Engineer: What surface does this minibinder cover on its target, a bacterial Fe2OG dioxygenase domain-containing protein?

The target sequence is: MLEEEALYEYADPMSSINIHYARTGQELGWHFDNSSFAITLMIQEAEQGGVFEYISDMRNSAQGDMNYAGVERVLKGEVAAKQLSMPAGTLVMFRGRDAIHRVTPNEGETTRLLVVLAYNSQPGIALEPEAMKTFYGRIA

The starting binder, 88 residues long, is: MDREEILKELKEKVPKKVEDLFKILKTPEMSNLIGSGGPIPFLMITNPDGGKLRVEVEYKDENGKEVRKVYYFDLDDDDDVEVEVEEV

Predicted complex (target, then binder):
């Protein structure tokens, strides 16, 4: 099993962008996000594998219901997950704090490229327009 | 693609995508789903034909039933958004 790769490309005060690469054989294991949501843009799909998979309502972290037993069953491969197809240009807002998710191994030669545009790190807060304006100002 | 190519693509495309996202989020259909903090796992925006934005959402209704809806937002007019709802 290859090491996960989450790459922060070059630190630049005005232009920092989180780009996620998944080369042949690379994957992102089952996890929850620390933020309440993330806004992502698909740049380049893997040709084979590299599939985003998720299970909604896996836990209720705000109420302390962490569902460790359910998480263990997912890690053992005992629970079917939904898949989300993301053609290039797809923009996704995903509430990953309580929905467990992963990206399956890239089985092709084309690198999977996903860009994180914005996220909200505060618990229980929906999308904040100011966070989007900050990111927009960085790239515009 | 290398980083410079990615950044160029982002600078060319992201401002419009963000503007469209904000327009969508301000509609009555979307603002309730986003602002409530409910159990919605995703909101996904695609632009299959370059004209209308296809917005797919997944959420649980009042009875706990999982629902997926598809909306089509018409971008022919900057201030007017045309919504077509397709339930699955």
């Amino acid at each position: 099993m290859l090491e996960e790769e989450a790459l922060y490309e070059y630190a630049d005060p005005m232009s920092s962008i989180n780009i996620h690469y998944a080369r042949t054989g690379q994957e992102l294991g089952w996890h929850f996000d620390n933020s309440s949501f993330a806004i992502t843009l698909m740049i380049q799909e893997a040709e084979q594998g590299g599939v985003f998979e998720y299970i909604s309502d896996m836990r209720n972290s705000a109420q302390g219901d962490m569902n460790y037993a359910g998480v263990e069953r997912v890690l053992k491969g005992e629970v079917a997950a939904k898949q989300l197809s993301m053609p290039a240009g797809t923009l996704v807002m995903f509430r990953g704090r309580d929905a467990i998710h992963r990206v399956t191994p890239n089985e092709g030669e084309t690198t999977r490229l996903l860009v994180v545009l914005a996220y909200n790190s505060q618990p229980g807060i929906a999308l904040e327009p100011e966070a989007m304006k900050t990111f927009y100002g960085r790239i515009a | 693609m290398d980083r410079e190519e990615i950044l160029k693509e982002l600078k060319e495309k992201v401002p419009k995508k963000v503007e469209d996202l904000f327009k969508i989020l301000k509609t009555p259909e979307m603002s309730n789903l986003i602002g409530s903090g409910g159990p919605i796992p995703f909101l996904m925006i695609t632009n299959p034909d370059g004209g209308k934005l296809r917005v797919e959402v997944e959420y649980k209704d009042e009875n706990g039933k999982e629902v997926r809806k598809v909306y089509y937002f018409d971008l022919d007019d900057d201030d007017d958004v045309e919504v077509e709802v397709e339930e699955v």

Analyst: A largely hydrophobic sheet face and its edge. The binder's first helix lies across target I19, L41, L91 and V115, while its first strand pairs with the target strand running from L91 to R95. Beside that is a polar patch of target Y54, S56, D57 and K82. All structures and binding changes here are computed by a model, not measured in a lab. Each mutant is built on and compared with the reference, the best design so far.

Engineer: What do I6E and L25I do in the first helix?

Analyst: Computed binding goes down. Binder I6 rests against target I19 and L113, whereas glutamate finds no steady partner. Position 25 leaves target L127, and the pose shifts, bringing binder L10 against target I43. A charge on a hydrophobic patch is a plausible cause, but neither mutation is isolated.

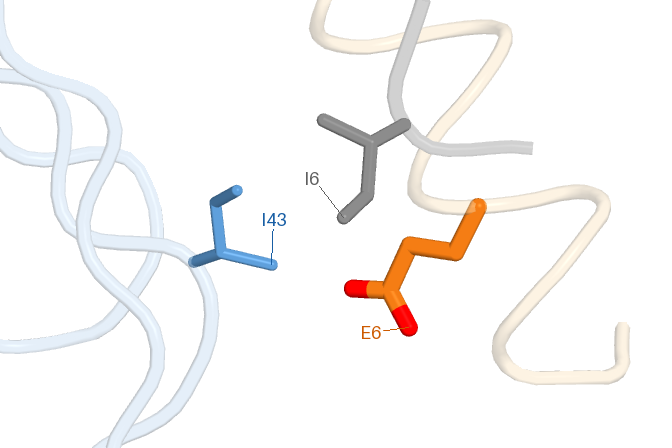
I6E near target I43, with the old binder laid onto the new pose, the old side chain gray, the new orange and the target blue. Only one of the repeated predictions is pictured each time, with dashes for its possible hydrogen bonds; some don't hold up in repeat predictions, and the text doesn't count them.

Engineer: And V14L with I45L?

Analyst: Predicted affinity is about unchanged, so the reference stays. Binder L14 keeps target L117 and trades I139 for L41 and F135. On the strand, binder L45 meets target L91 just as isoleucine does, backbone hydrogen bond included.

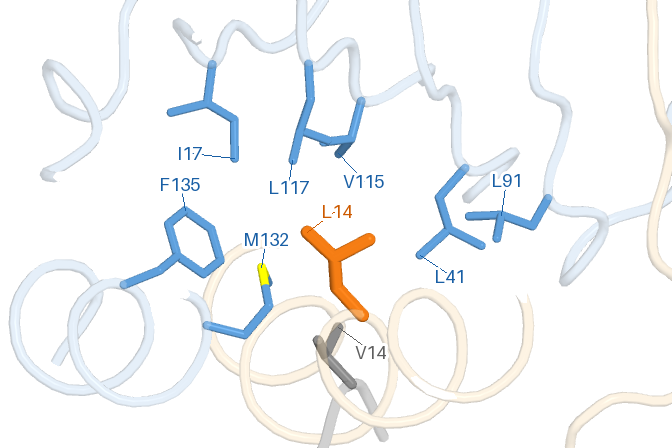
V14L among target L41, L117 and F135.

Engineer: What about F42Y and L43I in the first strand?

Analyst: This mutant is superior by the score and becomes the reference. Binder Y42 still lies against target Y54 and L84, though not F94 in this prediction, and binder I43 keeps the backbone bond and packing with target M93. Isoleucine generally suits strands, but the contacts don't explain the gain.

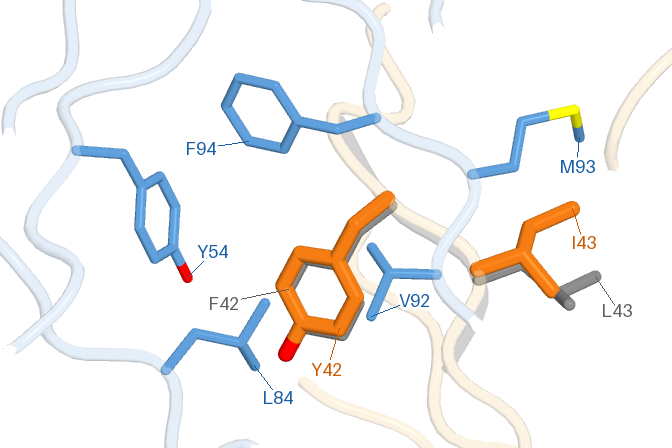
F42Y and L43I with target Y54, L84, M93 and F94.

Engineer: Suppose V18L and P41N are added.

Analyst: Predicted affinity increases, and both carry forward into the new reference. Binder P41 only leans on target S56 and pairs with the R95 backbone; asparagine keeps that pairing and adds hydrogen bonds to both residues. The pose shifts, and the backbone of binder I40 also bonds to target R95. Position 18 exchanges target M132 and Y136 for glancing contacts with I39, L91, L117 and L127. The richer polar network may explain the gain, though the mutations come as a pair.

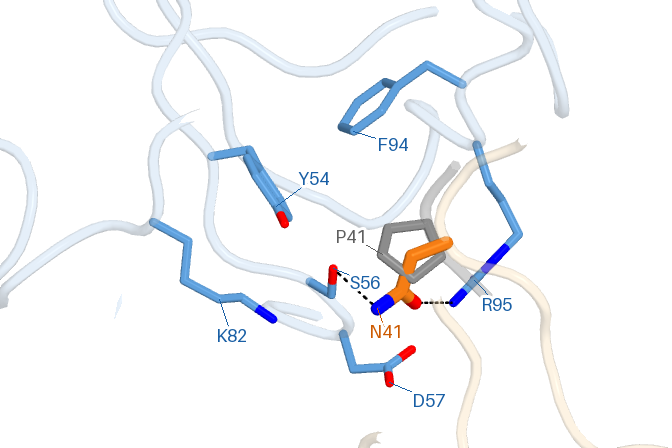
P41N beside target S56, D57 and R95.

Engineer: How do K11R and M44A fare?

Analyst: They are predicted to be harmless, but aren't kept. Binder R11 reaches target M14, where lysine has no steady contact. Binder M44 covers target L84, T90 and V92, which alanine only grazes, so that packing may be dispensable.

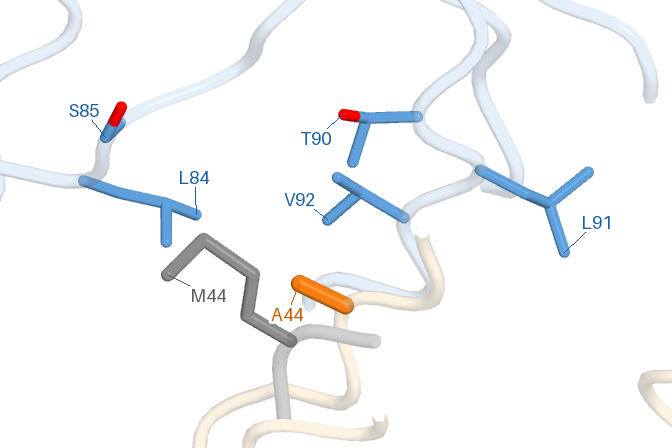
M44A opposite target L84, T90 and V92.

Engineer: And M44A paired with I45L instead?

Analyst: Computed binding stays level. Alanine again gives up most of the methionine's packing, while binder L45 preserves the backbone bond to target L91. This stretch seems to depend more on strand pairing than on side-chain bulk.

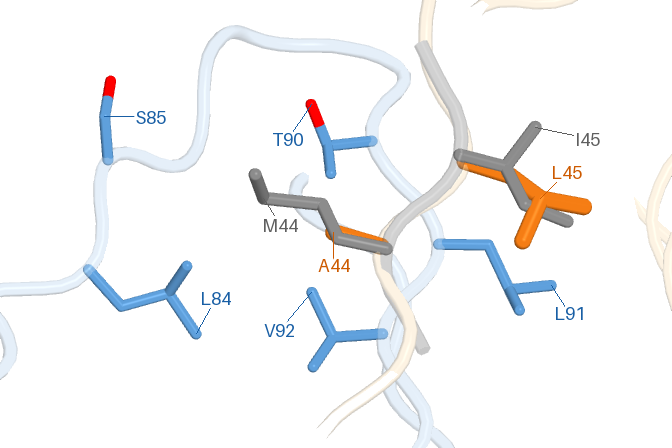
M44A and I45L along target T90, L91 and V92.

Engineer: What happens with K13R and V14L?

Analyst: The mutant ties with the reference by the score. Neither residue at binder position 13 holds on to the target. Binder L14 adds target L41 and F135 to valine's contact with L117, yet the extra hydrophobic contact brings no predicted benefit.

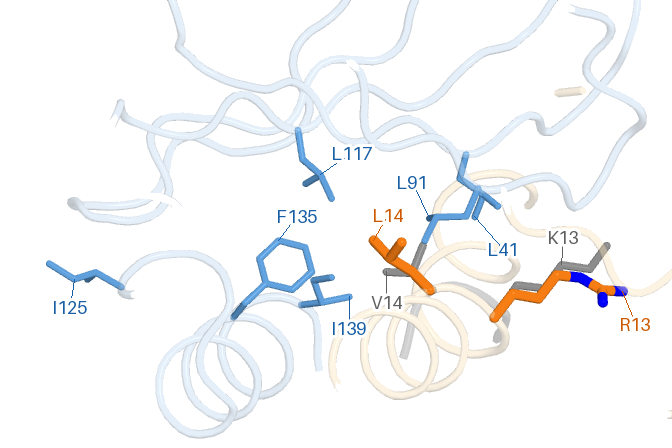
V14L and K13R with target L41, L117 and F135.

Engineer: What of K11R with L25K?

Analyst: Computed binding drops sharply. Binder L25 has no steady contact in the reference, while K25 makes a backbone bond with target L127 in a shifted pose. Binder I6 loses target Y21 and L113, and binder K17 loses its packing against target L41. Binder R11 only brushes target I17. Since K11R is tolerated alongside M44A, the lysine at 25 is the likelier cause, perhaps by unseating the helix.

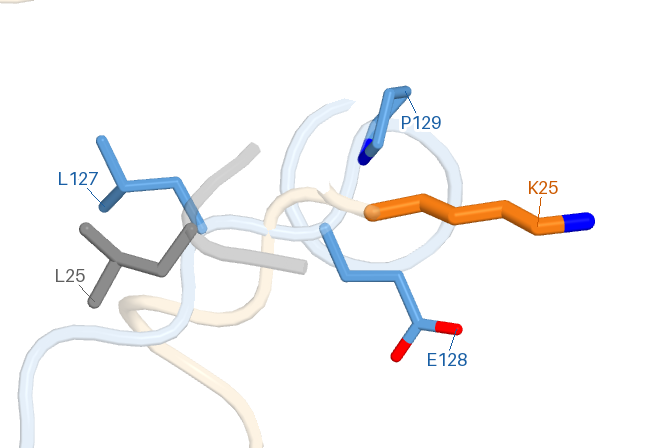
L25K near target L127, E128 and P129, with the old binder laid onto the new pose.

Engineer: How about K17M with M44A?

Analyst: Predicted affinity hardly moves. Binder K17 lies against target L41 and donates a hydrogen bond to the G89 backbone. Methionine loses that bond but contacts target L41 and L91, so nonpolar packing may be enough here. Binder A44 again only skims the target strand.

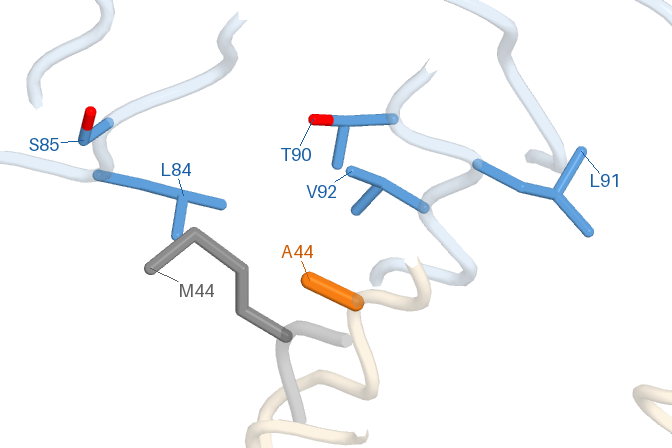
M44A facing target T90, L91 and V92.

Engineer: And V14L together with P15R?

Analyst: By the model, it is about as likely to bind as the reference. The pose shifts, with binder position 14 moving from target L117 to target M14 and L41. Binder R15 just reaches target M14, where proline has no steady contact. Binder M1 and I6 lose some packing while L10, K11 and K17 gain some, which may even out.

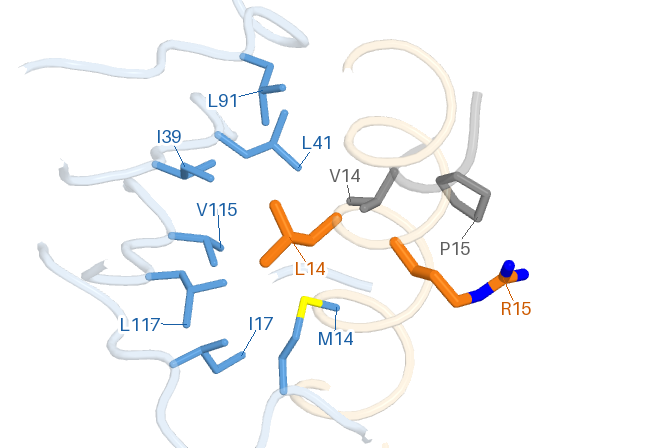
V14L and P15R near target M14, L41 and L117.

Engineer: What do R3H and F22L give?

Analyst: No real change in computed binding. Binder R3 only grazes target Y21, whereas histidine sits against target Y8 and hydrogen-bonds to it. Binder F22 spans target L127 and M132, and the smaller leucine keeps only L127. The ring looks nonessential, at least in this pairing.

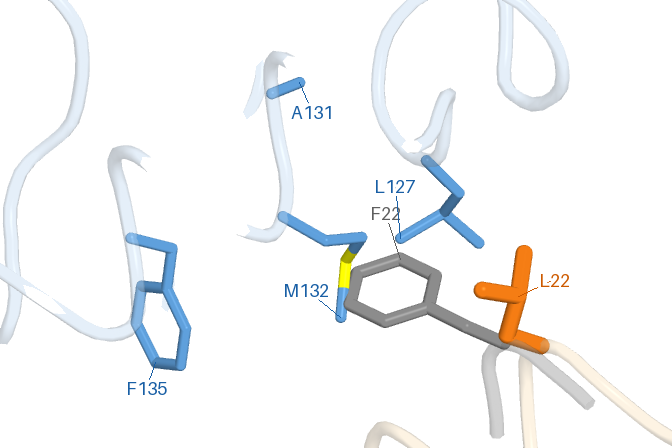
F22L with target L127, M132 and F135.

Engineer: And L21F with P39S?

Analyst: The pair is predicted to be harmless, and no more. Binder F21 retains leucine's contacts with target I39 and L91 and extends to M93, suggesting room for a ring. In the loop, binder S39 stays at the fringe of target R95, like proline, and also brushes D57.

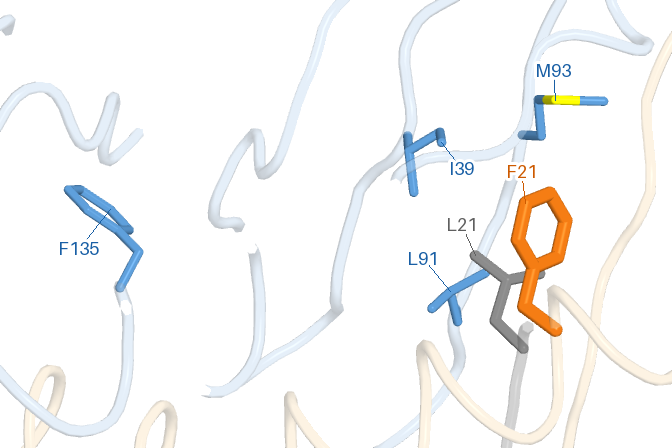
L21F against target I39, L91 and M93.

Engineer: What if L18V restores the original valine, along with E58V?

Analyst: That mutant is less likely to bind, by the model. Binder E58, on the second strand, forms a salt bridge with target K82 and both contacts and hydrogen-bonds to Y54. Valine loses all of this. Binder V18 returns to target M132 as the pose shifts. Losing the polar anchor is a reasonable explanation, but the reversal at 18 may contribute.

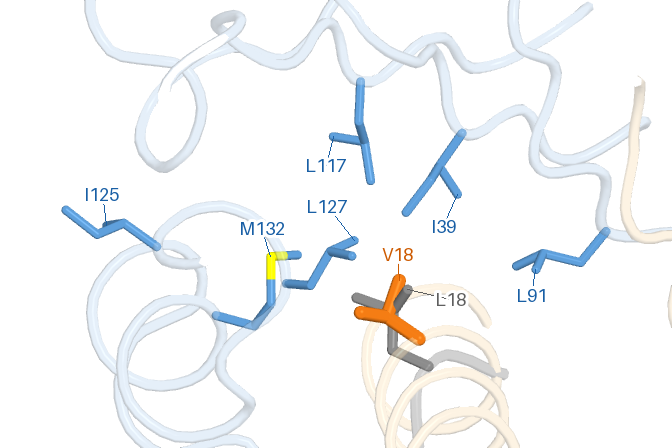
L18V among target I39, L117, L127 and M132.

Engineer: How do I6M and N63R compare?

Analyst: They come out even by the score. Methionine sits more loosely than isoleucine on target I19, Y21 and L113, and in the shifted pose binder L10 replaces binder M1 against target I43. Binder position 63 makes no steady contact either way. Position 6 appears to accept another hydrophobic side chain.

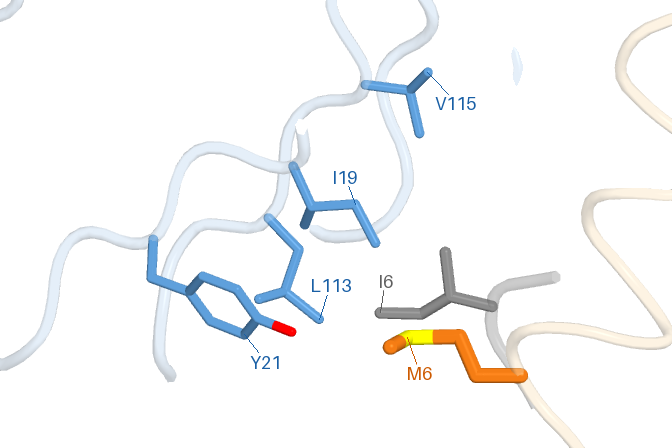
I6M over target I19, Y21 and L113.

Engineer: What about N41D and K60S?

Analyst: Predicted affinity holds steady. Binder D41 keeps the hydrogen bond to target S56 and the backbone pairing with R95, and gains a salt bridge to R95, but sits near the like charge of D57. Serine at 60 gives up lysine's salt bridge to target D57. These electrostatic gains and losses may cancel.

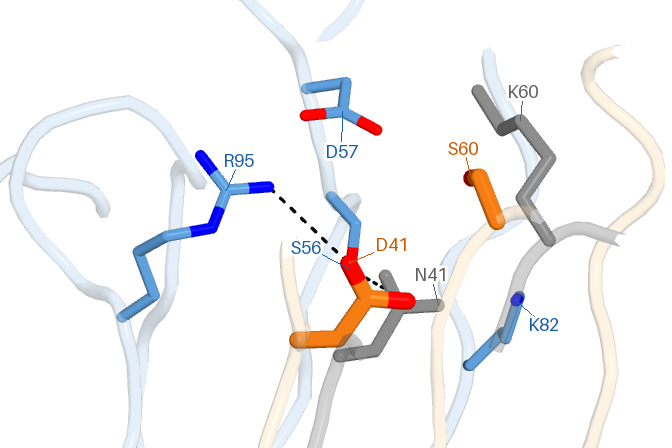
N41D and K60S beside target S56, D57 and R95.

Engineer: And M1F with L18I?

Analyst: Computed binding is much the same. Binder F1 keeps target L113 and swaps target I43 for Y21. Binder I18 settles on target M132 and Y136 in place of leucine's light contacts. Both positions seem flexible about hydrophobic shape.

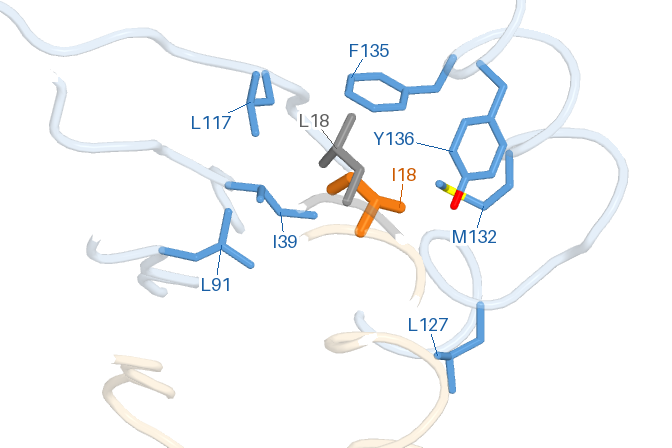
L18I with target L127, M132 and Y136.

Engineer: What comes of P39A and I45L?

Analyst: The mutant is neither superior nor inferior by the score. Alanine, like proline, only skirts target R95, and binder L45 keeps the backbone bond to target L91, so little changes at either site.

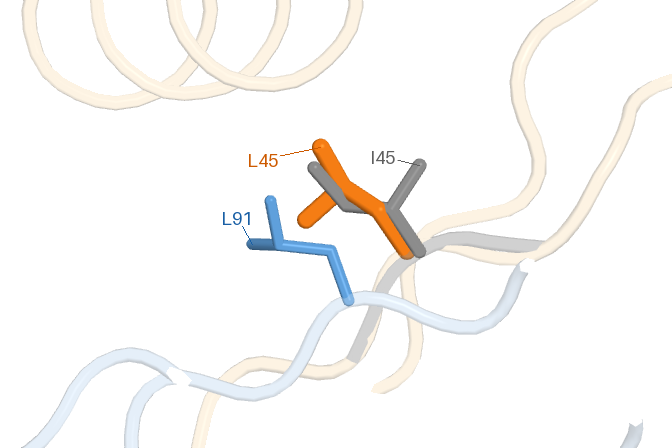
I45L next to target L91.

Engineer: How about V14E with L18Q?

Analyst: Together they are predicted to be harmful. Binder E14 still lies against target L117, but Q18 loses leucine's light contacts with target I39, L91, L117 and L127. Polar groups probably pay to shed water on this greasy face without gaining partners, though the cost can't be assigned to either alone.

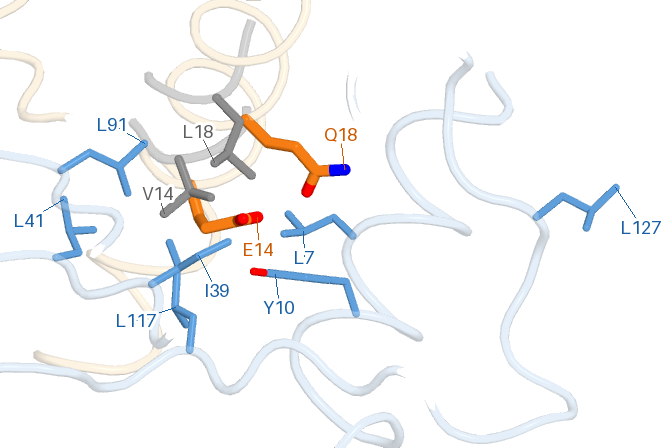
L18Q and V14E with target I39, L41, L91 and L117.

Engineer: And N41H with I45R?

Analyst: Predicted affinity decreases greatly. Both positions lose their backbone pairing, 41 with target R95 and 45 with target L91. In the shifted pose, histidine contacts target S56, A99 and the D57 backbone, while arginine lies along target L84 and T90 and bonds to the S85 backbone. Binder I40 also loses target R95, and binder Y42 loses target Y54 and L84. The strand appears to be displaced, and either mutation could be responsible.

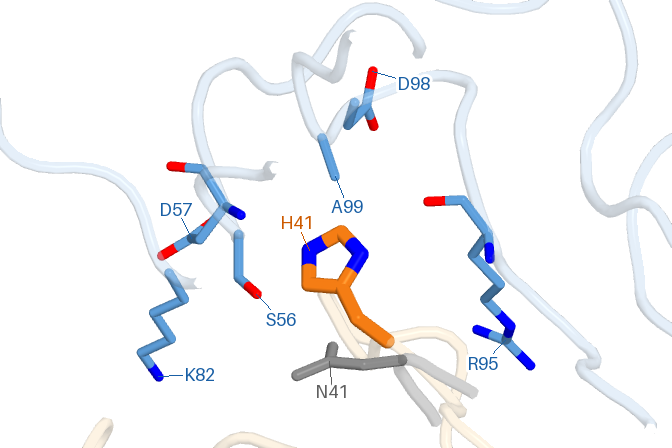
N41H near target S56, D57, R95 and A99.

Engineer: Which design is best overall?

Analyst: The one carrying V18L, P41N, F42Y and L43I. Its computed binding is far above that of the start, and its interface is predicted with confidence.

Its sequence is: MDREEILKELKEKVPKKLEDLFKILKTPEMSNLIGSGGPINYIMITNPDGGKLRVEVEYKDENGKEVRKVYYFDLDDDDDVEVEVEEV

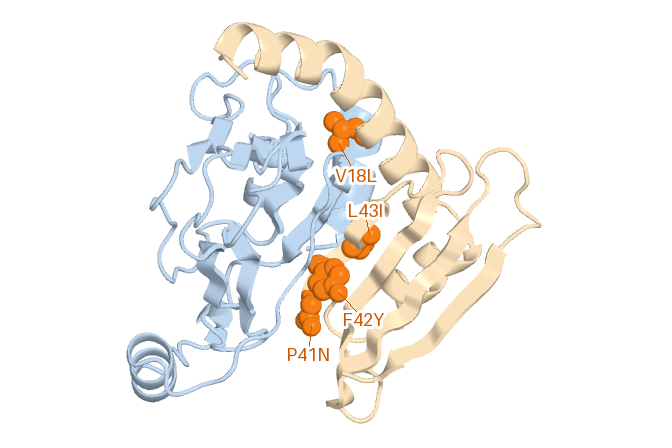
The whole final complex, with the target pale blue, the binder pale orange and side chains that differ from the start as orange spheres.

Engineer: So what does this target want from a binder?

Analyst: The predictions favor a strand whose positions 41, 43 and 45 pair with the backbone of target R95, M93 and L91. That goes with a small hydrogen-bonding residue such as asparagine or aspartate at 41, an aromatic at 42 against target Y54 and L84, and aliphatic residues at 43 and 45, while 44 can be small. Alongside, they favor glutamate at binder 58, facing target Y54 and K82.

On the helix, they favor hydrophobic side chains at binder 6, 14, 18, 21 and 22 to cover the sheet face and nearby target L127 and M132, with no clear reward for more bulk than the best design has. The changes to avoid, each seen only in a paired mutant, are charged or polar residues at binder 6, 14, 18 and 25, removal of the acid at 58, and histidine at 41 with arginine at 45.